The binder covers a mixed surface of its target, a PPOX class F420-dependent oxidoreductase from an unclassified Streptomyces. This surface takes in a helical stretch rich in aromatic and aliphatic side chains, several strands, and loops bearing polar and charged groups. The binder is a helical minibinder of 74 residues. All structures and binding outcomes here are computed predictions, and none comes from an experiment.

Target sequence: MMPEEVRRSRYISLTTFRKNGTGVPTPVWHAVEGDQLFVLSRDDAWKIKRLRNDPRVEVAVCDLRGNVAEGAERYAGTGRLVEGEELSRIRRMLYRKYTWQYWLTDVPAMIFRRGKRPHAGIVVTL

Starting binder: NFENFSAEEIIMTFFPESGLGTSFRKLEKKDPKLADKFLSLVKASAGNPFELYKVLMKLEPVLKKIADEDEAAQ

Folding the sequences together gives this model.
Amino acid sequence: MMPEEVRRSRYISLTTFRKNGTGVPTPVWHAVEGDQLFVLSRDDAWKIKRLRNDPRVEVAVCDLRGNVAEGAERYAGTGRLVEGEELSRIRRMLYRKYTWQYWLTDVPAMIFRRGKRPHAGIVVTL
Amino acid sequence: NFENFSAEEIIMTFFPESGLGTSFRKLEKKDPKLADKFLSLVKASAGNPFELYKVLMKLEPVLKKIADEDEAAQ
Repeated sequence: MMPEEVRRSRYISLTTFRKNGTGVPTPVWHAVEGDQLFVLSRDDAWKIKRLRNDPRVEVAVCDLRGNVAEGAERYAGTGRLVEGEELSRIRRMLYRKYTWQYWLTDVPAMIFRRGKRPHAGIVVTL
Repeated sequence: NFENFSAEEIIMTFFPESGLGTSFRKLEKKDPKLADKFLSLVKASAGNPFELYKVLMKLEPVLKKIADEDEAAQ
């Protein structure tokens, strides 16, 4: 069952792991549907490269700077990389949740560049 | 539309997809004067989406260098 605090939070800290086992937390935008959590990422981001090697993740609620409160619950899970129609669905979910934020990135990019840089989707099961 | 958001919120909003928001926190520690300069530029540009985009695109390579160095250092 997806934790309610994760469902309601504006930001979560998603930890992905280096080959040496070091966890690297980054704040991400997320959407929750049913028992799954969805993240949209640029496909050249380090978290995508780490997930190709190690599918483990940890999730915690964080503030906009990525700070996790002392004593906060940390949820272990796995991240599956997706593309194609699954990625398109994730993009639509996140655009619905973070509408104004995507205006900052997408509208100027469409005007100054032909399209956006490629994305990858992450499906997280906790 | 961005005038109601802090410069930090704008930066953290622009970079989650690339994973570079954490790198801005590291920039604040490593070069606080440069970080403050970018915060000021973002705030000053908040009323013009195209100027704001230009400022953020100048910030992106600085943050990417930090992220790449962190990964290389293990």

Each trial mutates the working design, the best so far, and is compared with it.

Does combining F2Y, R25E and E28Q impair binding to the target?

Prediction: No, binding is left about intact. The binder's Phe2, in the opening loop, lies against the target's Trp100 and Leu104. In helix 2, Arg25 hydrogen-bonds to the target's Asn67 and Arg65 backbone, while Glu28 forms a salt bridge with Arg65. None of the replacements keeps a steady contact, so these interactions seem dispensable. The starting binder remains the working design.

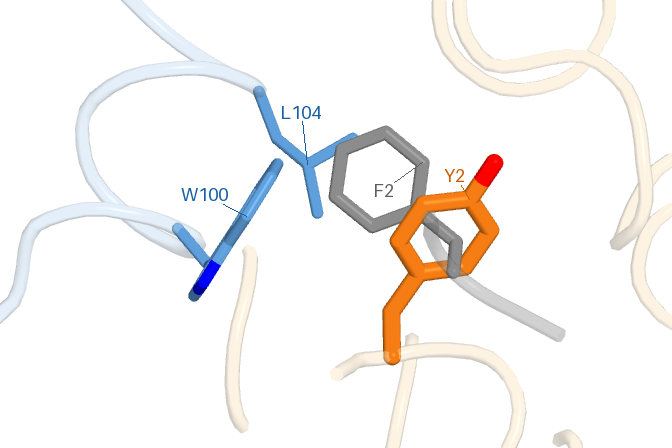
F2Y beside the target's Trp100 and Leu104, with the old side chain gray, the new one orange and target residues blue. Dashes in these pictures mark polar contacts in a single prediction; the discussion ignores those that don't recur across predictions.

What happens to binding in the Y53F variant?

Prediction: It likely goes down. The binder's Tyr53, in helix 4, rests on the target's Pro108 and Phe112. Phenylalanine removes only the hydroxyl, yet the variant cannot be placed confidently on the target. The hydroxyl may matter, though the starting contacts do not show why. Tyr53 stays.

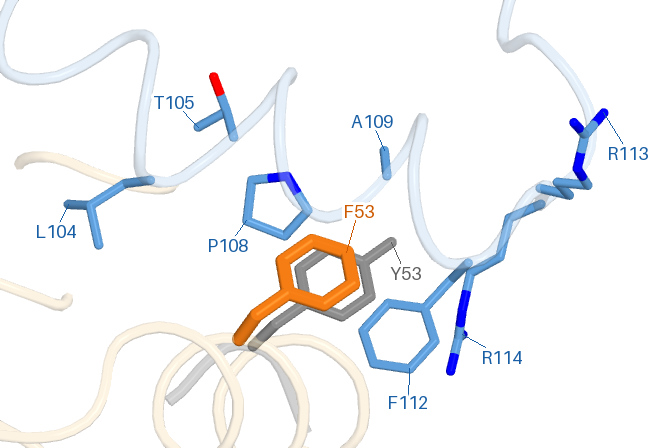
Y53F with target residues including Leu104, Pro108 and Phe112.

Does the variant with N4K, E8D and F50E bind less or more avidly than the working design?

Prediction: About equally avidly. Binder position 4, in a loop, has no lasting contact either way. In helix 1, Asp8 preserves Glu8's salt bridge to the target's Arg65. In helix 4, Glu50 gives up Phe50's packing against the target's Ile111 and Phe112, apparently at little cost. These mutations are not kept.

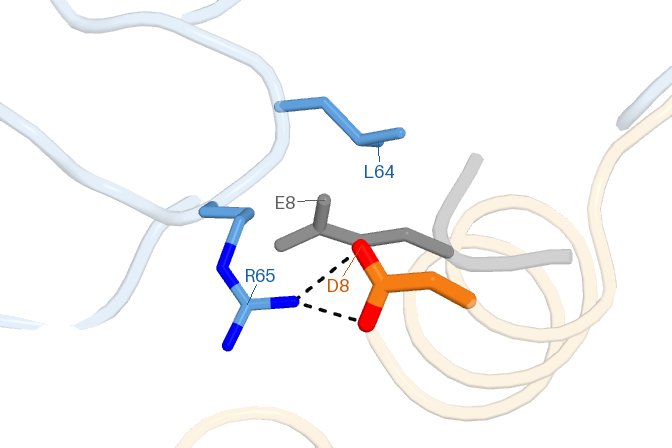
E8D near the target's Leu64 and Arg65.

Is binding worse or better with E71L?

Prediction: Much worse. The binder's Glu71, in helix 4, lies against the target's Arg18 and Trp46 and forms salt bridges with Arg18 and Arg50. With leucine, no reliable binding position emerges. A hydrocarbon side chain cannot pair with arginines, which probably explains the loss. Glu71 stays.

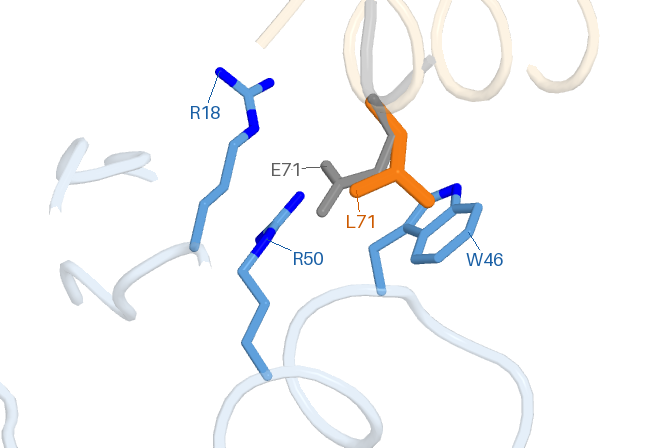
E71L, laid onto the earlier design's pose, with the target's Arg18, Trp46 and Arg50.

If we swap in E9D, does the binder hold onto the target any differently?

Prediction: Yes, its hold weakens. The binder's Glu9, in helix 1, only grazes the target's Leu64. The shorter Asp9 packs against Leu64 and forms a salt bridge with Arg65, but the binder's Glu8 loses its own bridge to that arginine, and Thr13 leaves the target's Trp100. The new contacts may come at their neighbours' expense. Glu9 stays.

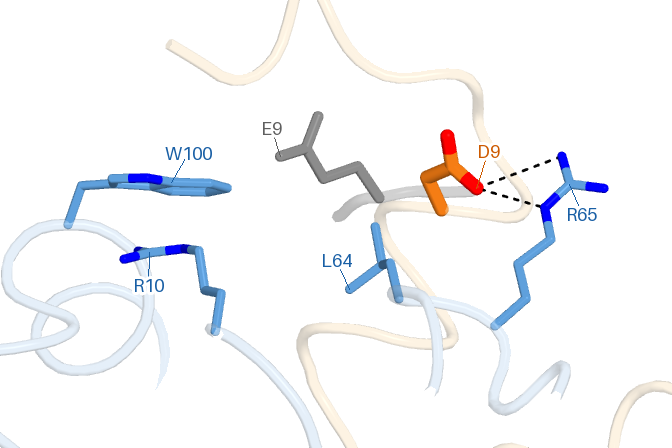
E9D among the target's Arg10, Leu64, Arg65 and Trp100.

Do T13S, G21S and M57F together impair binding?

Prediction: No, they improve it. In helix 4, the binder's Met57 has no steady contact, whereas Phe57 reaches the target's Pro108, Phe112 and Arg113. In helix 1, Ser13 keeps Thr13's contacts with the target's Trp100 and Gln101 but loses Trp29. In helix 2, Ser21 just brushes the target's Pro27. An aromatic ring suits the nonpolar patch around Phe112, but this trial cannot divide the credit. All three mutations enter the working design.

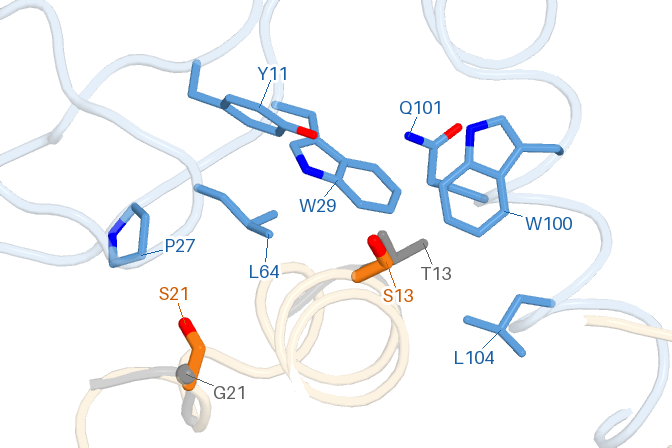
T13S and G21S with target residues including Pro27, Trp29, Trp100 and Gln101.

What happens to binding with F14L, F57Y and E71I?

Prediction: It likely falls steeply, and the complex becomes uncertain. In the working design, Phe14 in helix 1 touches the target's Leu104 and Thr105, Phe57 covers the Phe112 patch, and Glu71 pairs with Arg18 and Arg50. Isoleucine removes that charge just as leucine does, making E71I the leading suspect, although it is not isolated here. The set is dropped.

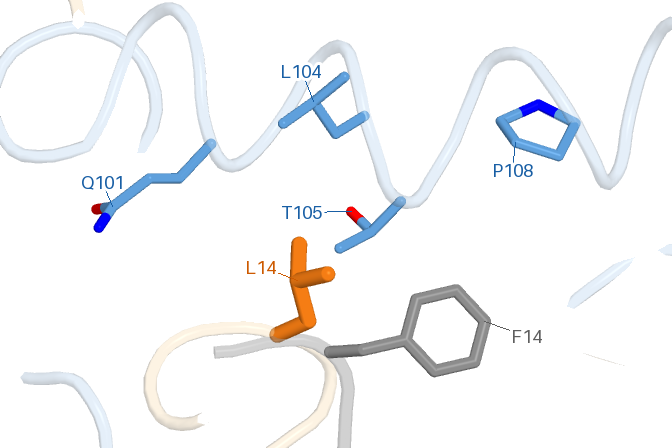
F14L beside the target's Gln101, Leu104, Thr105 and Pro108.

Does the E71Q variant bind less or more avidly than the working design?

Prediction: Far less avidly, with no dependable placement on the target. Glutamine has nearly the size and shape of the binder's Glu71 and can still hydrogen-bond, but it is neutral. This points to the negative charge as what the target's Arg18 and Arg50 require. Glu71 is retained.

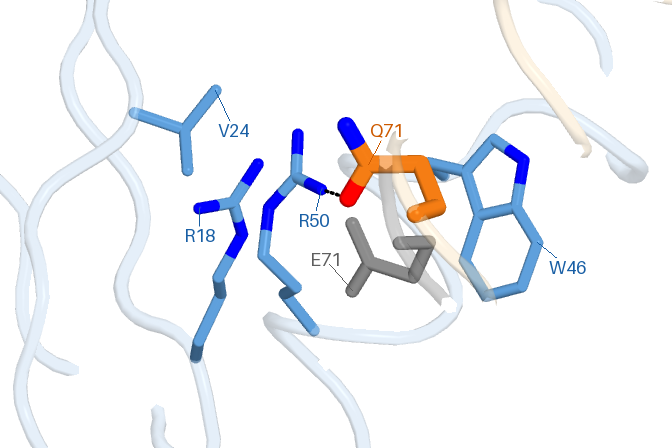
E71Q with the target's Arg18, Val24, Trp46 and Arg50.

Is binding worse or better with F50M, D68G and E71D?

Prediction: Much worse, and the binder's position is unresolved. All three sit in helix 4. Methionine replaces the ring touching the target's Phe112, glycine removes Asp68's hydrogen bond to the target's Trp46, and aspartate shortens the acid at 71. That acid may no longer reach both arginines, or glycine may loosen the helix; the trial cannot separate these causes. None is kept.

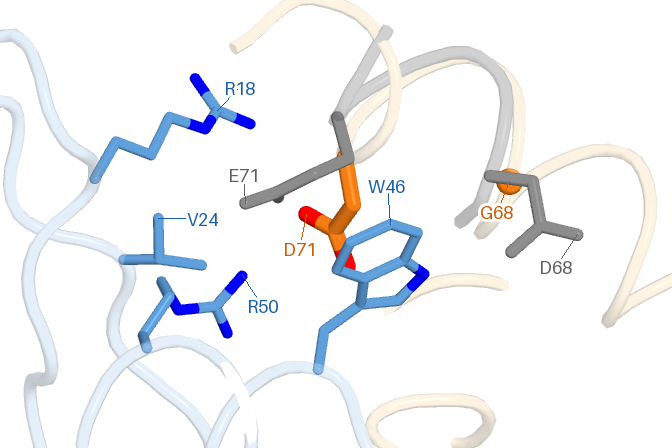
E71D and D68G near the target's Arg18, Trp46 and Arg50.

If we swap in S13T, does the binder hold on any differently?

Prediction: Not really. Restoring threonine in the binder's helix 1 adds contacts with the target's Trp29 and Leu104 to those with Trp100 and Gln101. Either small hydroxyl-bearing residue seems to fit, which suggests that the earlier gain comes from M57F, G21S or both. Ser13 stays.

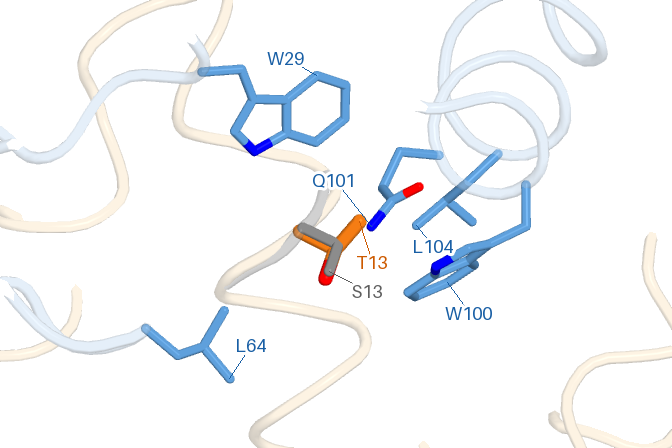
S13T among the target's Trp29, Trp100, Gln101 and Leu104.

Does E9N impair binding?

Prediction: Yes, binding is impaired. The binder's Glu9 touches the target's Leu64 in the working design, and so does Asn9, so the contacts do not explain the drop. Aspartate and asparagine are both shorter than glutamate and less favorable in a helix, which could account for both results. Glu9 remains.

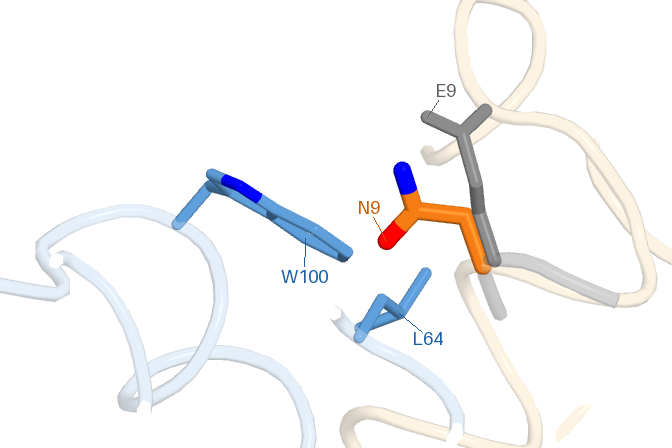
E9N beside the target's Leu64 and Trp100.

What happens to binding with S13T, E17D and D68E?

Prediction: It likely drops sharply, leaving no trustworthy complex. The binder's Glu17, in helix 1, makes backbone hydrogen bonds with the target's Ser41 and Arg42, a hydrogen bond to His119 and a salt bridge with Arg117. Asp68 hydrogen-bonds to the target's Trp46. Since S13T alone is tolerated, suspicion falls on shortening the acid at 17, lengthening the one at 68, or both. The working design is unchanged.

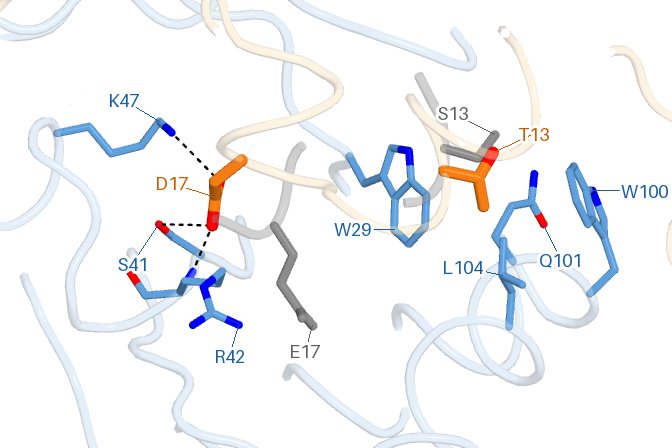
E17D and S13T with target residues including Trp29, Ser41, Arg42 and Gln101.

Does the E17K variant bind less or more avidly than the working design?

Prediction: About equally avidly, despite the reversed charge. The binder's Lys17 preserves the backbone bonds to the target's Ser41 and Arg42. It leaves Arg117 and His119, instead lying along Trp29 and Leu40, hydrogen-bonding to Thr105 and forming a salt bridge with Asp106. This site seems to offer partners for a long side chain of either charge. Glu17 stays.

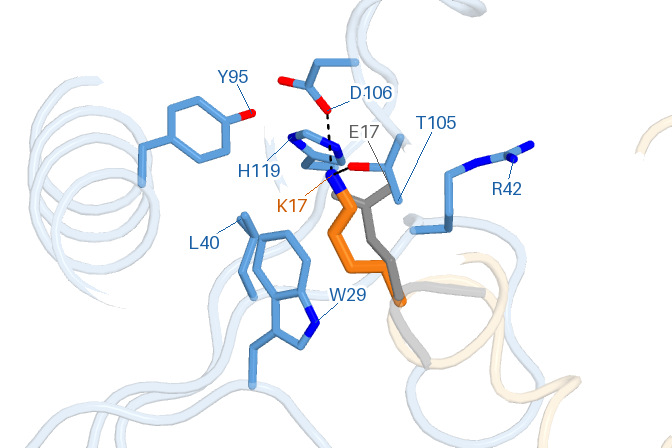
E17K with target residues including Trp29, Leu40, Thr105, Asp106 and His119.

Is binding worse or better with F14L?

Prediction: Neither; it is about unchanged. The binder's Leu14 keeps Phe14's contacts with the target's Leu104 and Thr105 and adds Gln101, while Ile10 and Tyr53 slip off Leu104. An aliphatic group appears to serve as well as a ring, strengthening the case against E71I in the earlier combination. Phe14 stays.

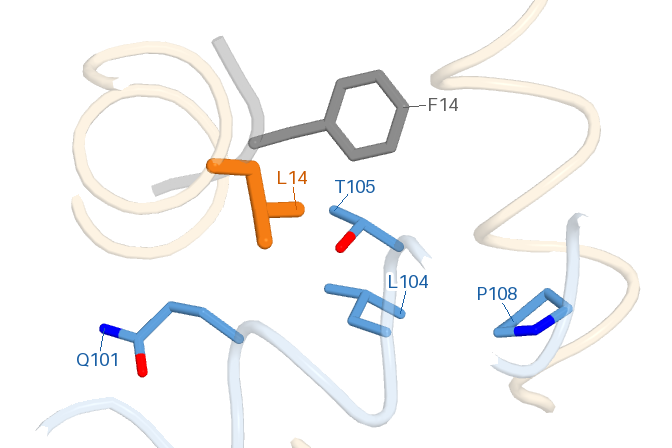
F14L with the target's Gln101, Leu104, Thr105 and Pro108.

If we swap in F5I, F57Y and Q74E, does the binder's hold change?

Prediction: Not really. In the opening loop, Ile5 touches the target's Trp100 as Phe5 does. Tyr57 keeps the target's Phe112 and Arg113, trading Pro108 for a hydrogen bond to the Ala109 backbone. At the binder's tail, Gln74 rests on the target's Arg18; Glu74 adds a salt bridge there and hydrogen bonds to Asn20 and Thr22. These extra polar contacts bring no clear gain, perhaps because water competes for them. The set is not adopted.

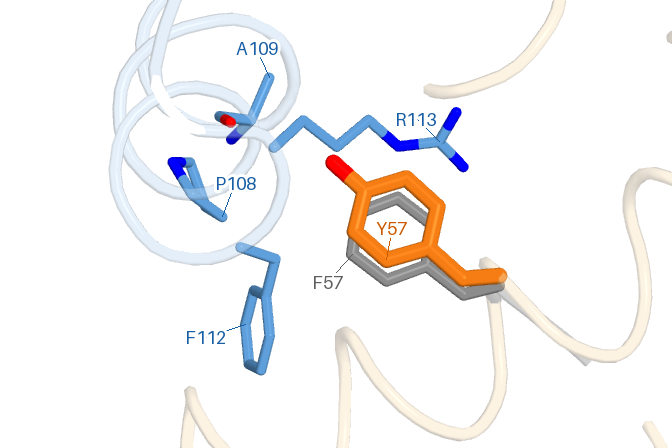
F57Y beside the target's Pro108, Ala109, Phe112 and Arg113.

Does Y53L impair binding?

Prediction: Yes, binding weakens. In the working design, Tyr53 spans the target's Leu104, Val107, Pro108 and Phe112. Leucine misses Val107, and the binder's Ile10 also loses Leu104. As phenylalanine fares worse here too, hydrophobicity alone seems insufficient, and tyrosine's full reach or hydroxyl may be needed. Tyr53 is retained.

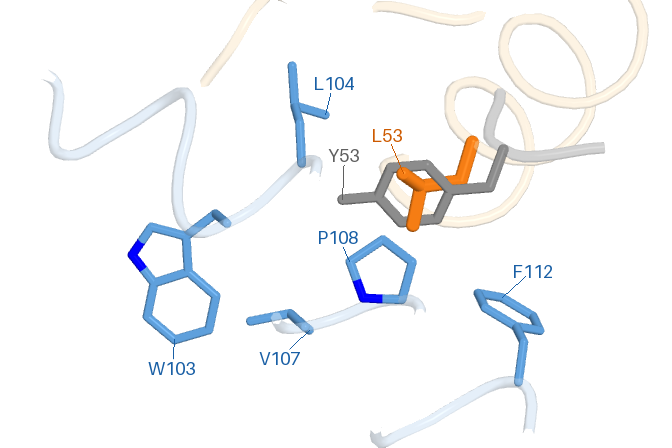
Y53L among the target's Trp103, Leu104, Val107, Pro108 and Phe112.

What happens to binding with F5I, E17W and Q74Y?

Prediction: It likely goes down. The binder's Ile5 still touches the target's Trp100, and Tyr74 lies against Arg18 and Asn20. Trp17 keeps the backbone bonds and packs against the target's Arg42, Thr105 and His119, but loses glutamate's salt bridge and its hydrogen bond to His119. A bulky neutral ring may suit this charged site poorly, though the other mutations could contribute. None is kept.

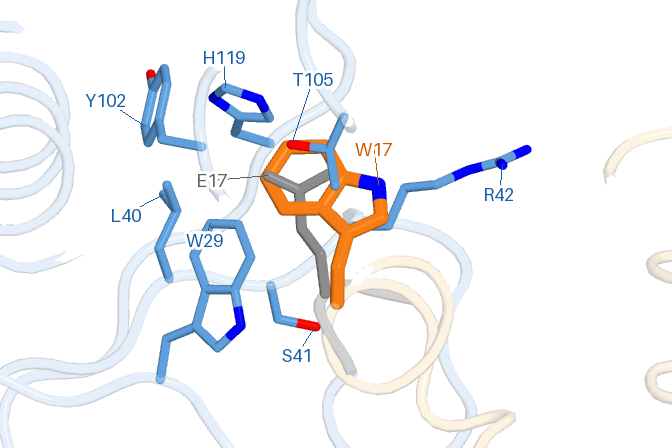
E17W with target residues including Ser41, Arg42, Thr105 and His119.

Does the P16M variant bind less or more avidly than the working design?

Prediction: Far more avidly. The binder's Pro16, in helix 1, touches only the target's Trp29. Methionine extends across Tyr11, Pro27, Val28 and Trp29, and the binder's Ser13 gains a hydrogen bond to the target's Gln101. The long, flexible side chain probably buries nonpolar surface that proline cannot reach, and removing proline may also relax the helix. P16M joins the working design.

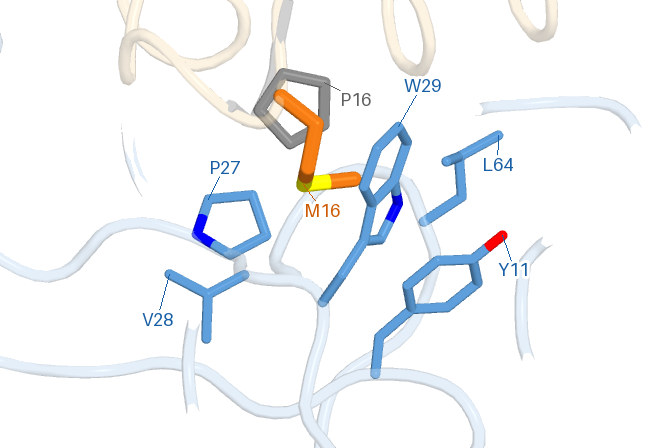
P16M with the target's Tyr11, Pro27, Val28, Trp29 and Leu64.

Is binding worse or better with F50E?

Prediction: Neither; it stays about level. The binder's Phe50 lies against the target's Ile111 and Phe112, while Glu50 makes no lasting contact. This echoes the earlier combination containing F50E and suggests that the ring is peripheral to the interface. Phe50 stays.

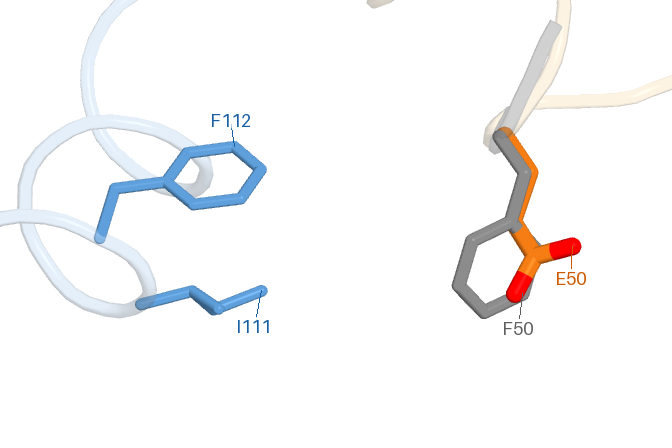
F50E beside the target's Ile111 and Phe112.

The best design overall carries T13S, P16M, G21S and M57F, and is predicted to bind far better than the starting binder.

Final binder: NFENFSAEEIIMSFFMESGLSTSFRKLEKKDPKLADKFLSLVKASAGNPFELYKVLFKLEPVLKKIADEDEAAQ

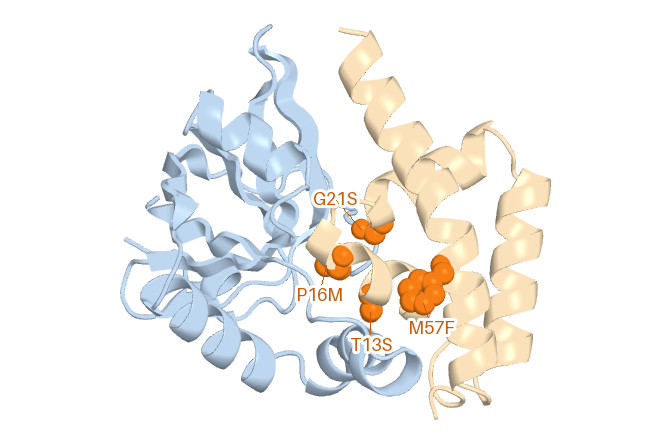
The whole final complex, with the target pale blue, the binder pale orange and side chains that differ from the start as orange spheres.

The predictions favor a binder that joins nonpolar packing to a well-placed negative charge. Binder position 16 does best with methionine, spread over the target's Tyr11, Pro27, Val28 and Trp29. Position 71 calls for glutamate, paired with the target's Arg18 and Arg50. Position 53 prefers tyrosine, which in the final complex covers the patch around Pro108 and hydrogen-bonds to the target's Leu104 backbone. An aromatic ring at 57 fits the same patch, though its contribution is never isolated.

There is more latitude at binder position 13 (serine or threonine), 14 (phenylalanine or leucine) and 17 (glutamate or lysine, with backbone bonds to the target's Ser41 and Arg42). The contacts at 2, 25, 28 and 50 appear expendable. The predictions argue against neutralizing Glu71, shortening Glu9, or replacing Tyr53 with a purely hydrophobic residue. Changing Asp68, shortening Glu71 and placing aspartate or tryptophan at 17 also look risky, though that evidence comes only from combined mutations.